# Designing a minibinder for ribosomal protein L28

The target is 50S ribosomal protein L28 from the PVC group.

Target sequence: MGTGRTLRKESHVRPCKTPAAKARKSAAQRRRLVKFGMKEEEVKLMGDEDVRVLVQRPTVVKKLVAKAAAQ

Starting binder: GGKSEDEILDEVVAESMDEAEDAVYGSASAEVAVEKLTRIFNRTLSEFKRRVGEPSKENMSLLIEIAKSFDEEVDALEAEELAAAANQ

Predicted complex (target, then binder):
Amino acid sequence: MGTGRTLRKESHVRPCKTPAAKARKSAAQRRRLVKFGMKEEEVKLMGDEDVRVLVQRPTVVKKLVAKAAAQ
Amino acid sequence: GGKSEDEILDEVVAESMDEAEDAVYGSASAEVAVEKLTRIFNRTLSEFKRRVGEPSKENMSLLIEIAKSFDEEVDALEAEELAAAANQ
């Protein structure tokens, strides 16, 4: 893995996960779909459960993105 | 089994996704988050190889791409935190 990321010093310490972190996690799932090539408008139209299910199936996401690009 | 390689990849990713997300947002520092993510994805890779035997190049690249997306998320969060600290 090309993960030779280096942090030369510690940044600020973040608190441990809170109950509000569930909402942050959901928002991150939408961002990840966009990172993999879905348009923000497409992700915005999806319900939260559909986003959660899709983000856990990366091969499906990649196939959808590839199919859309081919059209 | 009776599952395709793609379906197996999606299964092992789904099993690790919550823990990976928690590592990004629940760790004390970016360094700790990256250490946790490395461990999570090494375990995910090992489990994928165990279930399929000889993973295809395409799916290996996709797993690497997924791992990189989490590392990038850690970098973005750290940059936001450093910018906030610089204003103090």

All structures and changes in binding here are predicted, not measured.

## Isoleucine in place of Ala14

If the binder takes on isoleucine in place of Ala14, its engagement with the target will likely be preserved. Alanine, in helix 1, rests against the target's Gln56. Isoleucine also reaches Arg57, to no apparent benefit, so the starting binder remains the parent sequence, the best design so far.

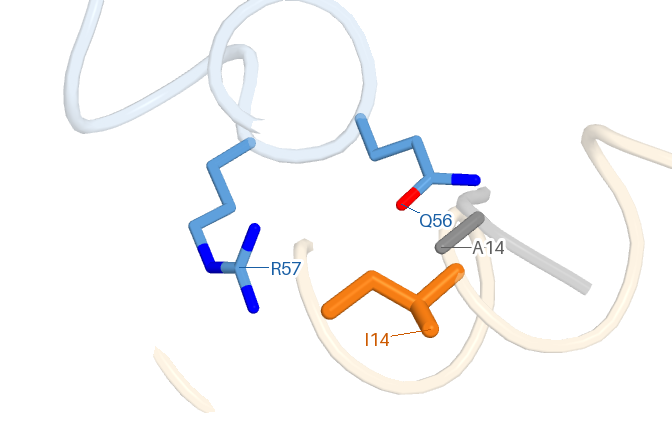
Isoleucine (orange) in place of Ala14 (gray), with the target's Gln56 and Arg57 (blue). Each close-up shows one of several predicted models, with close polar atoms joined by dashes; some don't hold up in repeat predictions, and the text doesn't count them.

## Valine in place of Asp10, arginine in place of Asp71

Valine in place of Asp10 with arginine in place of Asp71 is predicted to be strongly destabilizing for binding. No reliable pose emerges. Asp10, in helix 1, lies against the target's Arg57 and Thr59 and hydrogen-bonds to Thr59, backbone included, which valine's side chain cannot do. Asp71, in helix 3, has no lasting contact. That makes position 10 the likelier cause, though the pair is not separated.

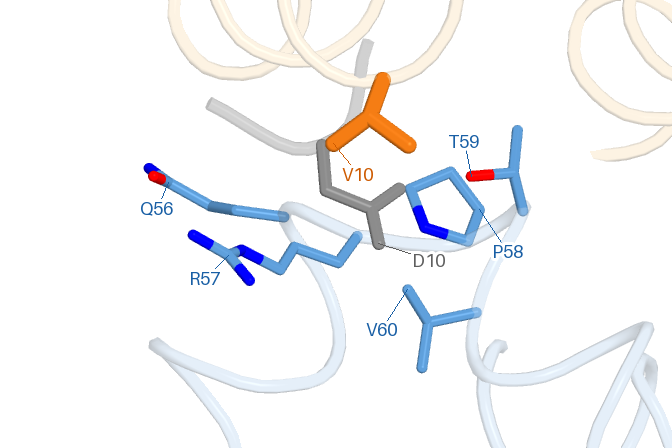
Valine in place of Asp10, with target residues Gln56 to Val60.

## Aspartate in place of Glu81

Given aspartate in place of Glu81, the model expects essentially unaltered binding. This helix 3 position goes from no regular contact to a salt bridge with the target's Arg24, and the binder's Glu21 picks up Gln29. Exposed salt bridges often add little, since water competes for both charges. The parent sequence stays.

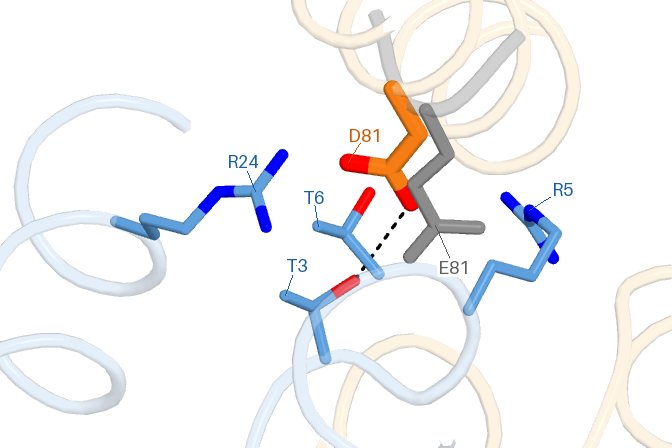
Aspartate in place of Glu81, with the target's Arg24, Thr3, Arg5 and Thr6.

## Arginine in place of Leu62, aspartate in place of Glu81

Arginine in place of Leu62, together with aspartate in place of Glu81, yields a looser binder in the prediction. Leu62, in helix 3, nestles against the target's Pro58, Thr59 and Lys62. Arginine gives that up and brings a positive charge near the lysine, while the binder's Leu9 loses Thr59. Asp81 again pairs with Arg24 and is neutral alone, which points to the arginine.

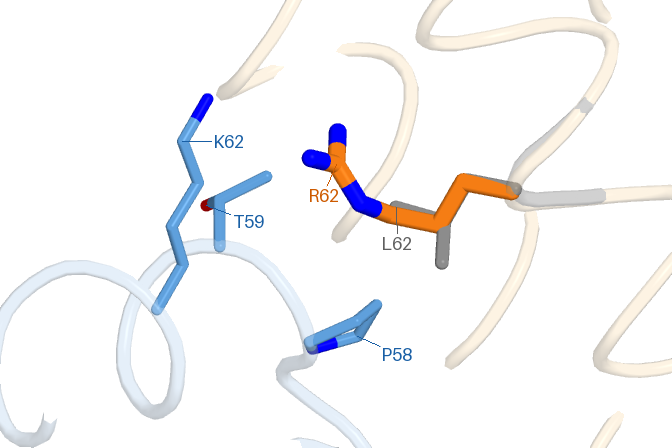
Arginine in place of Leu62, with the target's Pro58, Thr59 and Lys62.

## Phenylalanine in place of Tyr25, glutamate in place of Lys57

With phenylalanine in place of Tyr25 and glutamate in place of Lys57, predicted binding rises. Tyr25, in helix 1, touches only the target's Arg24. The pose shifts, and phenylalanine covers Arg24, Lys25 and Ala28. Binder position 57, in helix 3, has no stable contact either way, though its charge reversal could suit this basic target. Neither replacement can be credited alone, and both enter the parent sequence.

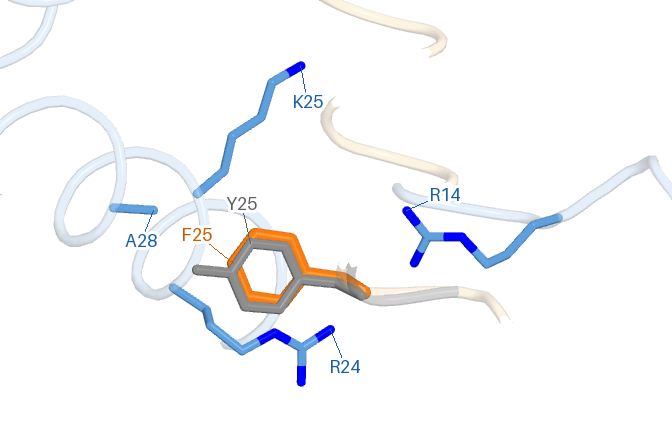
Phenylalanine in place of Tyr25, with the target's Arg14, Arg24, Lys25 and Ala28.

## Tyrosine in place of Asp10

Computed affinity with tyrosine in place of Asp10 turns out far lower. Tyrosine touches and hydrogen-bonds to the target's Arg57 but loses aspartate's hold on Thr59. The pose moves, and the binder's Asp6 also slips off Thr59. The ring is probably too bulky for this hydrogen-bonding site.

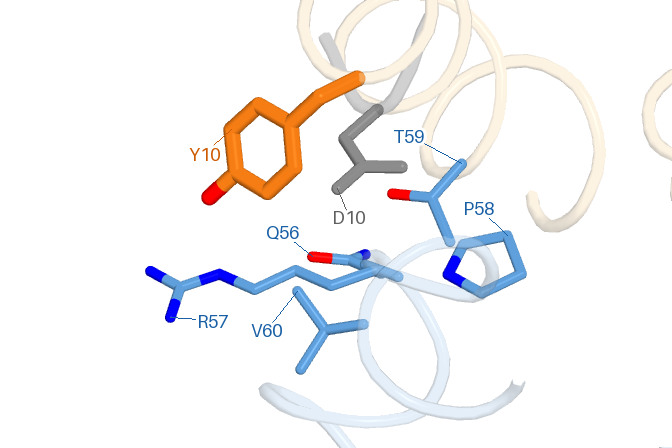
Tyrosine in place of Asp10, with target residues Gln56 to Val60.

## Asparagine in place of Asp10, valine in place of Glu73

If the binder takes on asparagine in place of Asp10 and valine in place of Glu73, its engagement will likely be severely impaired. The model finds no convincing pose. Asparagine keeps aspartate's size but lacks its charge beside the target's Arg57 and Thr59, and valine cannot make the salt bridge from helix 3 to Arg31. Either loss, or both, could be responsible.

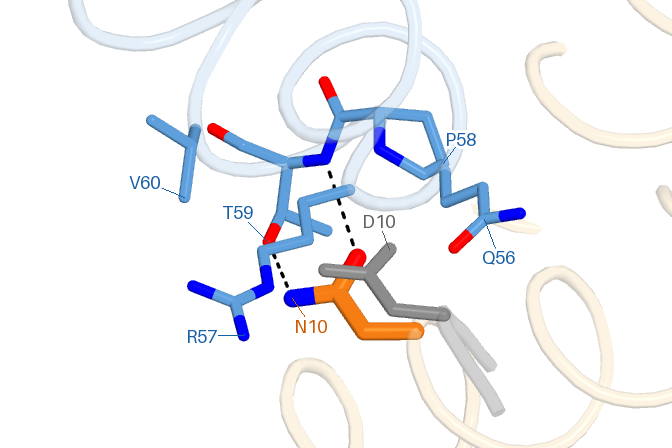
Asparagine in place of Asp10, with target residues Gln56 to Val60.

## Lysine in place of Ser69

Lysine in place of Ser69 is computed to destabilize binding. The helix 3 serine hydrogen-bonds to the target's Arg32 and touches Lys35. Lysine lies along Lys35 and Phe36, and the binder's Leu62 also reaches Phe36, but the hydrogen bond is gone. That loss, plus a positive charge among basic neighbors, may outweigh the added packing.

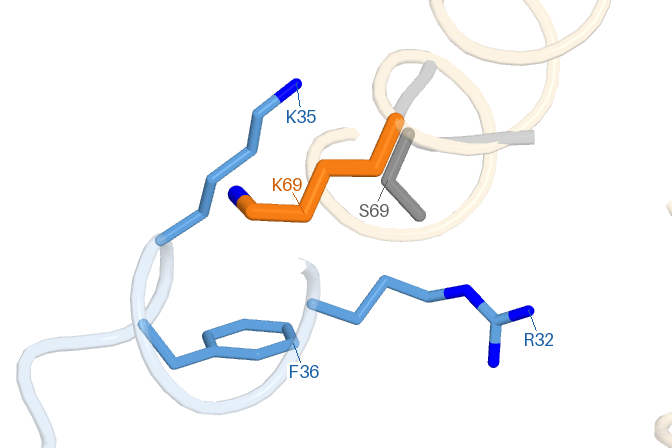
Lysine in place of Ser69, with the target's Arg32, Lys35 and Phe36.

## Tryptophan in place of Phe70

Given tryptophan in place of Phe70, the model expects diminished binding. Phenylalanine, in helix 3, sits against the target's Arg32, whereas tryptophan only grazes it, and the binder's Glu65 loses Phe36. Aromatic rings often pair well with arginine, but the larger double ring seems to fit poorly.

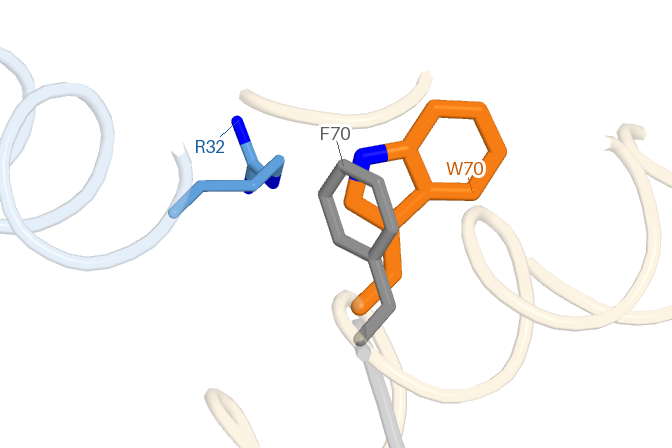
Tryptophan in place of Phe70, with the target's Arg32.

## Alanine in place of Leu62

Alanine in place of Leu62 yields a binder predicted to be looser. It misses the target's Pro58 and Thr59 and scarcely reaches Lys62. The binder's Glu58 takes over the salt bridge to that lysine from Glu65, which also loses Phe36. Together with the arginine variant, this suggests the position needs nonpolar bulk.

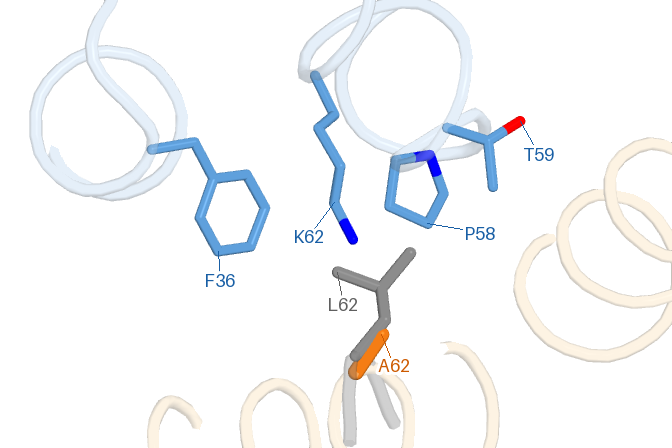
Alanine in place of Leu62, with the target's Phe36, Pro58, Thr59 and Lys62.

## Phenylalanine in place of Met17

With phenylalanine in place of Met17, modelled binding rises. Methionine, in helix 1, meets only the target's Gln56, while the ring spans Gln29, Val55 and Gln56. A broader, more rigid side chain plausibly buries more surface here. This variant becomes the parent sequence.

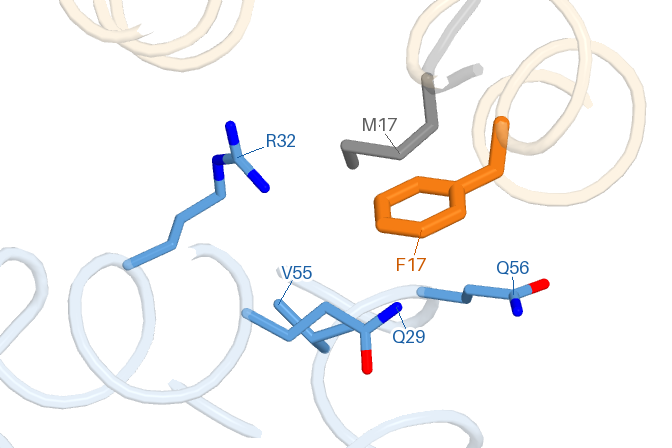
Phenylalanine in place of Met17, with the target's Gln29, Arg32, Val55 and Gln56.

## Alanine in place of Val13

Predicted affinity with alanine in place of Val13 comes out much lower. Both residues touch the target's Pro58 from helix 1, and the binder's Phe17 loses Gln29. These contacts hardly explain so large a drop, but removing valine's methyl groups may leave a gap against the proline ring.

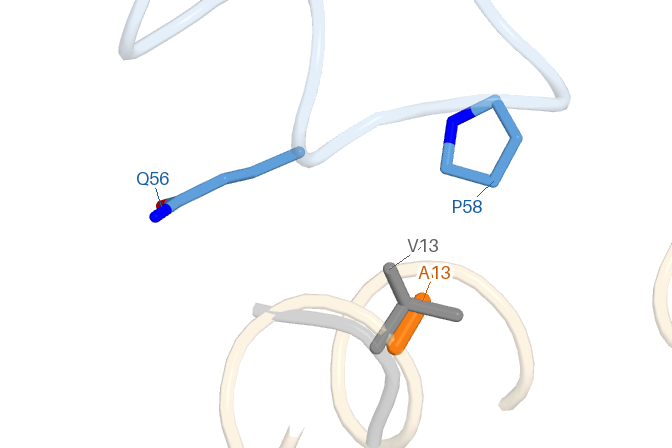
Alanine in place of Val13, with the target's Gln56 and Pro58.

## Glutamate in place of Asp10

If the binder takes on glutamate in place of Asp10, its engagement will likely be greatly impaired. Glutamate forms a salt bridge with the target's Arg57 and still hydrogen-bonds to Thr59, but loses the backbone bond and the packing there. The binder's Phe17 and Glu21 leave Gln29, while Ser69 settles against Arg32. Since the charge is unchanged, aspartate's exact reach appears to matter.

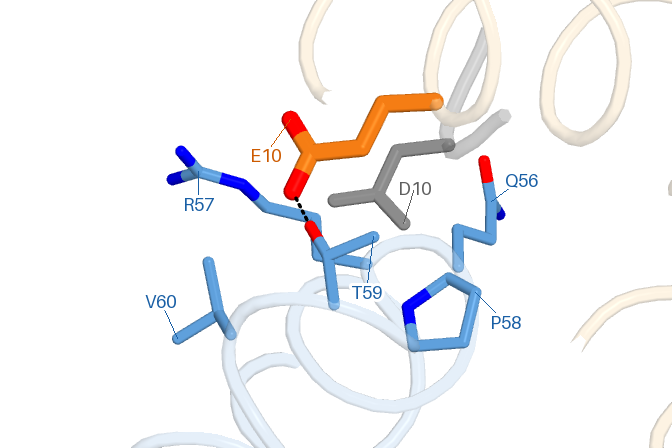
Glutamate in place of Asp10, with target residues Gln56 to Val60.

## Glutamate in place of Phe25

Glutamate in place of Phe25 is destabilizing for binding in the model. It trades the ring's packing on the target's Arg24, Lys25 and Ala28 for a salt bridge to Arg24, and the binder's Phe17 loses Gln29. Covering this patch, including the nonpolar stems of its basic residues, seems worth more than pairing charges.

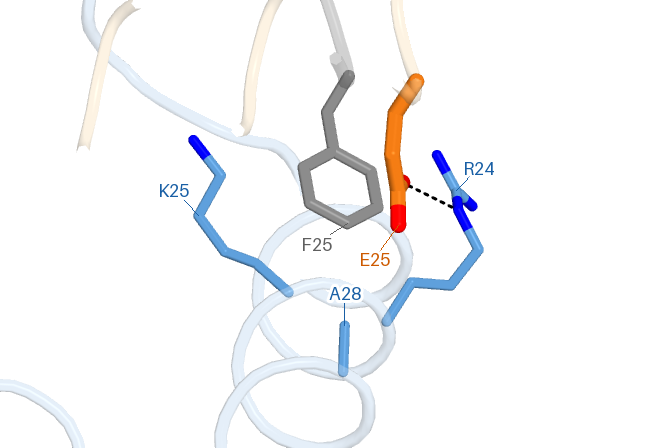
Glutamate in place of Phe25, with the target's Arg24, Lys25 and Ala28.

## Glutamine in place of Asp22

Given glutamine in place of Asp22, the model expects about the same binding. The salt bridge from helix 1 to the target's Lys25 disappears with nothing in its stead, and the binder's Phe17 swaps Gln29 for Arg32. That bridge looks dispensable, but with no gain, the parent sequence keeps Asp22.

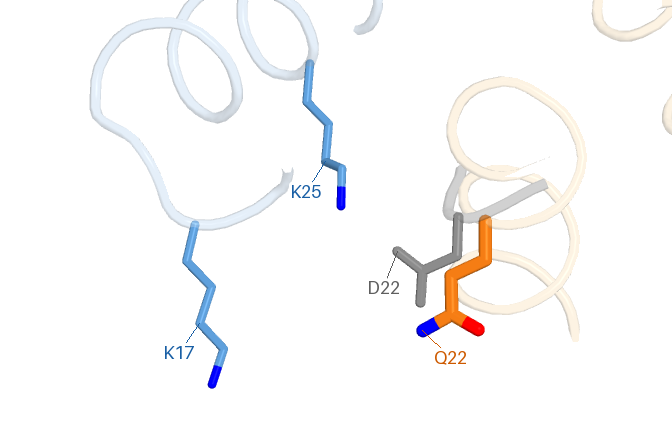
Glutamine in place of Asp22, with the target's Lys17 and Lys25.

## Tyrosine in place of Phe70

Tyrosine in place of Phe70 yields a binder predicted to match the parent sequence. Either ring rests on the target's Arg32. The binder's Glu21 leaves Lys25 and Gln29 for a salt bridge with Arg32, Ser69 packs against that arginine, and Phe17 reaches Arg52. A single ring seems to fit with or without a hydroxyl, and Phe70 is retained.

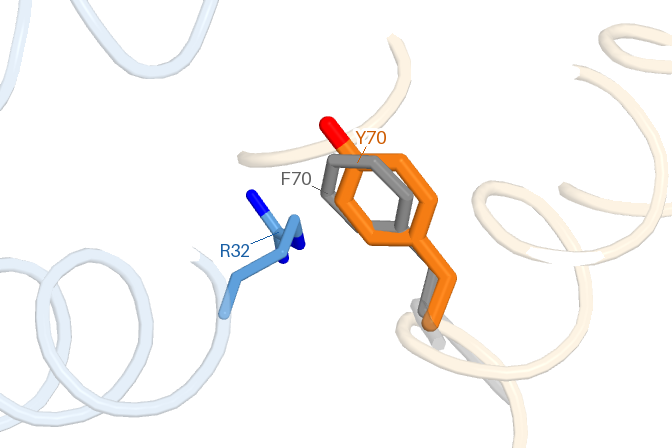
Tyrosine in place of Phe70, with the target's Arg32.

## Arginine in place of Ala76

With arginine in place of Ala76, computed binding rises. Alanine makes no consistent contact from helix 3, but arginine lies against the target's Arg31, and the binder's Ser69 gains packing on Arg32. The like charges would normally argue against this. However, arginines can stack, and the binder's Glu73, which pairs with Arg31, may soften the repulsion. Arg76 joins the parent sequence.

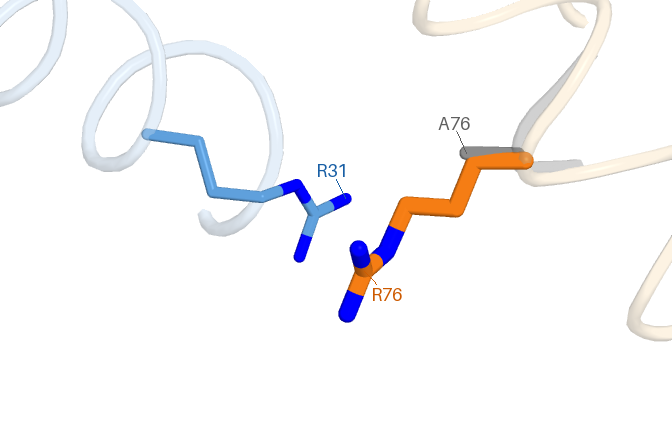
Arginine in place of Ala76, with the target's Arg31.

## Methionine in place of Phe17

Predicted affinity with methionine in place of Phe17 turns out lower. Restoring the original residue keeps the target's Gln56 but gives up Gln29 and Val55, and a new contact from the binder's Ala14 to Gln56 does not compensate. This supports the ring's value in a second background, so Phe17 stays.

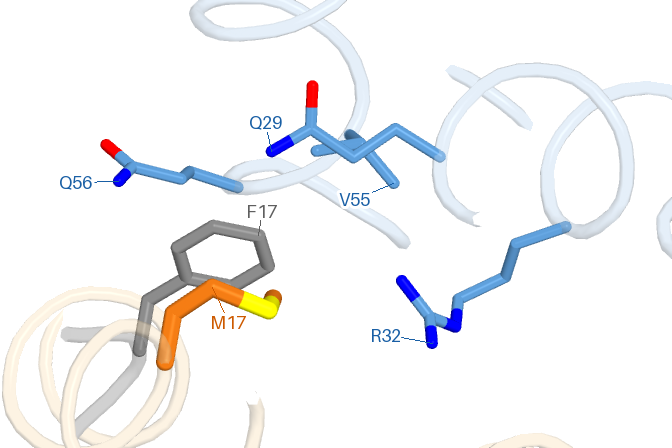
Methionine in place of Phe17, with the target's Gln29, Arg32, Val55 and Gln56.

## The final design

The best design carries Phe17, Phe25, Glu57 and Arg76. It is predicted to bind far better than the starting binder, with a confidently modelled interface.

Final sequence: GGKSEDEILDEVVAESFDEAEDAVFGSASAEVAVEKLTRIFNRTLSEFKRRVGEPSEENMSLLIEIAKSFDEEVDRLEAEELAAAANQ

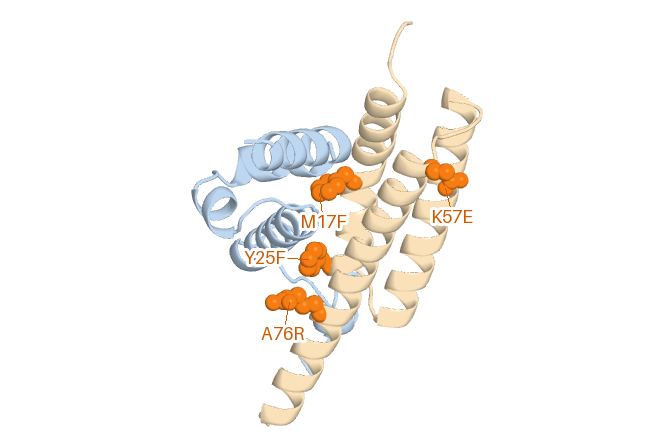
The final complex, with the target pale blue, the binder pale orange and side chains that differ from the start as orange spheres.

## What this target wants from a binder

Around the target's Arg57, Pro58 and Thr59, the predictions favor a precise fit. The binder needs aspartate at position 10 to hydrogen-bond with Thr59 and its backbone, and even glutamate is a poor substitute. Val13 and Leu62 supply nonpolar bulk against Pro58. Avoid alanine at either position, and arginine at 62.

Elsewhere, the predictions favor aromatic rings on the binder: Phe17 against Gln29, Val55 and Gln56; Phe25 across Arg24, Lys25 and Ala28; and phenylalanine or tyrosine, but not tryptophan, at 70 against Arg32. The small, hydrogen-bonding Ser69 is preferred to lysine.

Although the target is basic, charge alone is a poor guide. Gaining a salt bridge at binder position 81 or losing one at 22 barely changes predicted binding, and an acid at 25 does worse than the ring. Arginine at 76 is favored even beside the target's Arg31, apparently because it adds packing.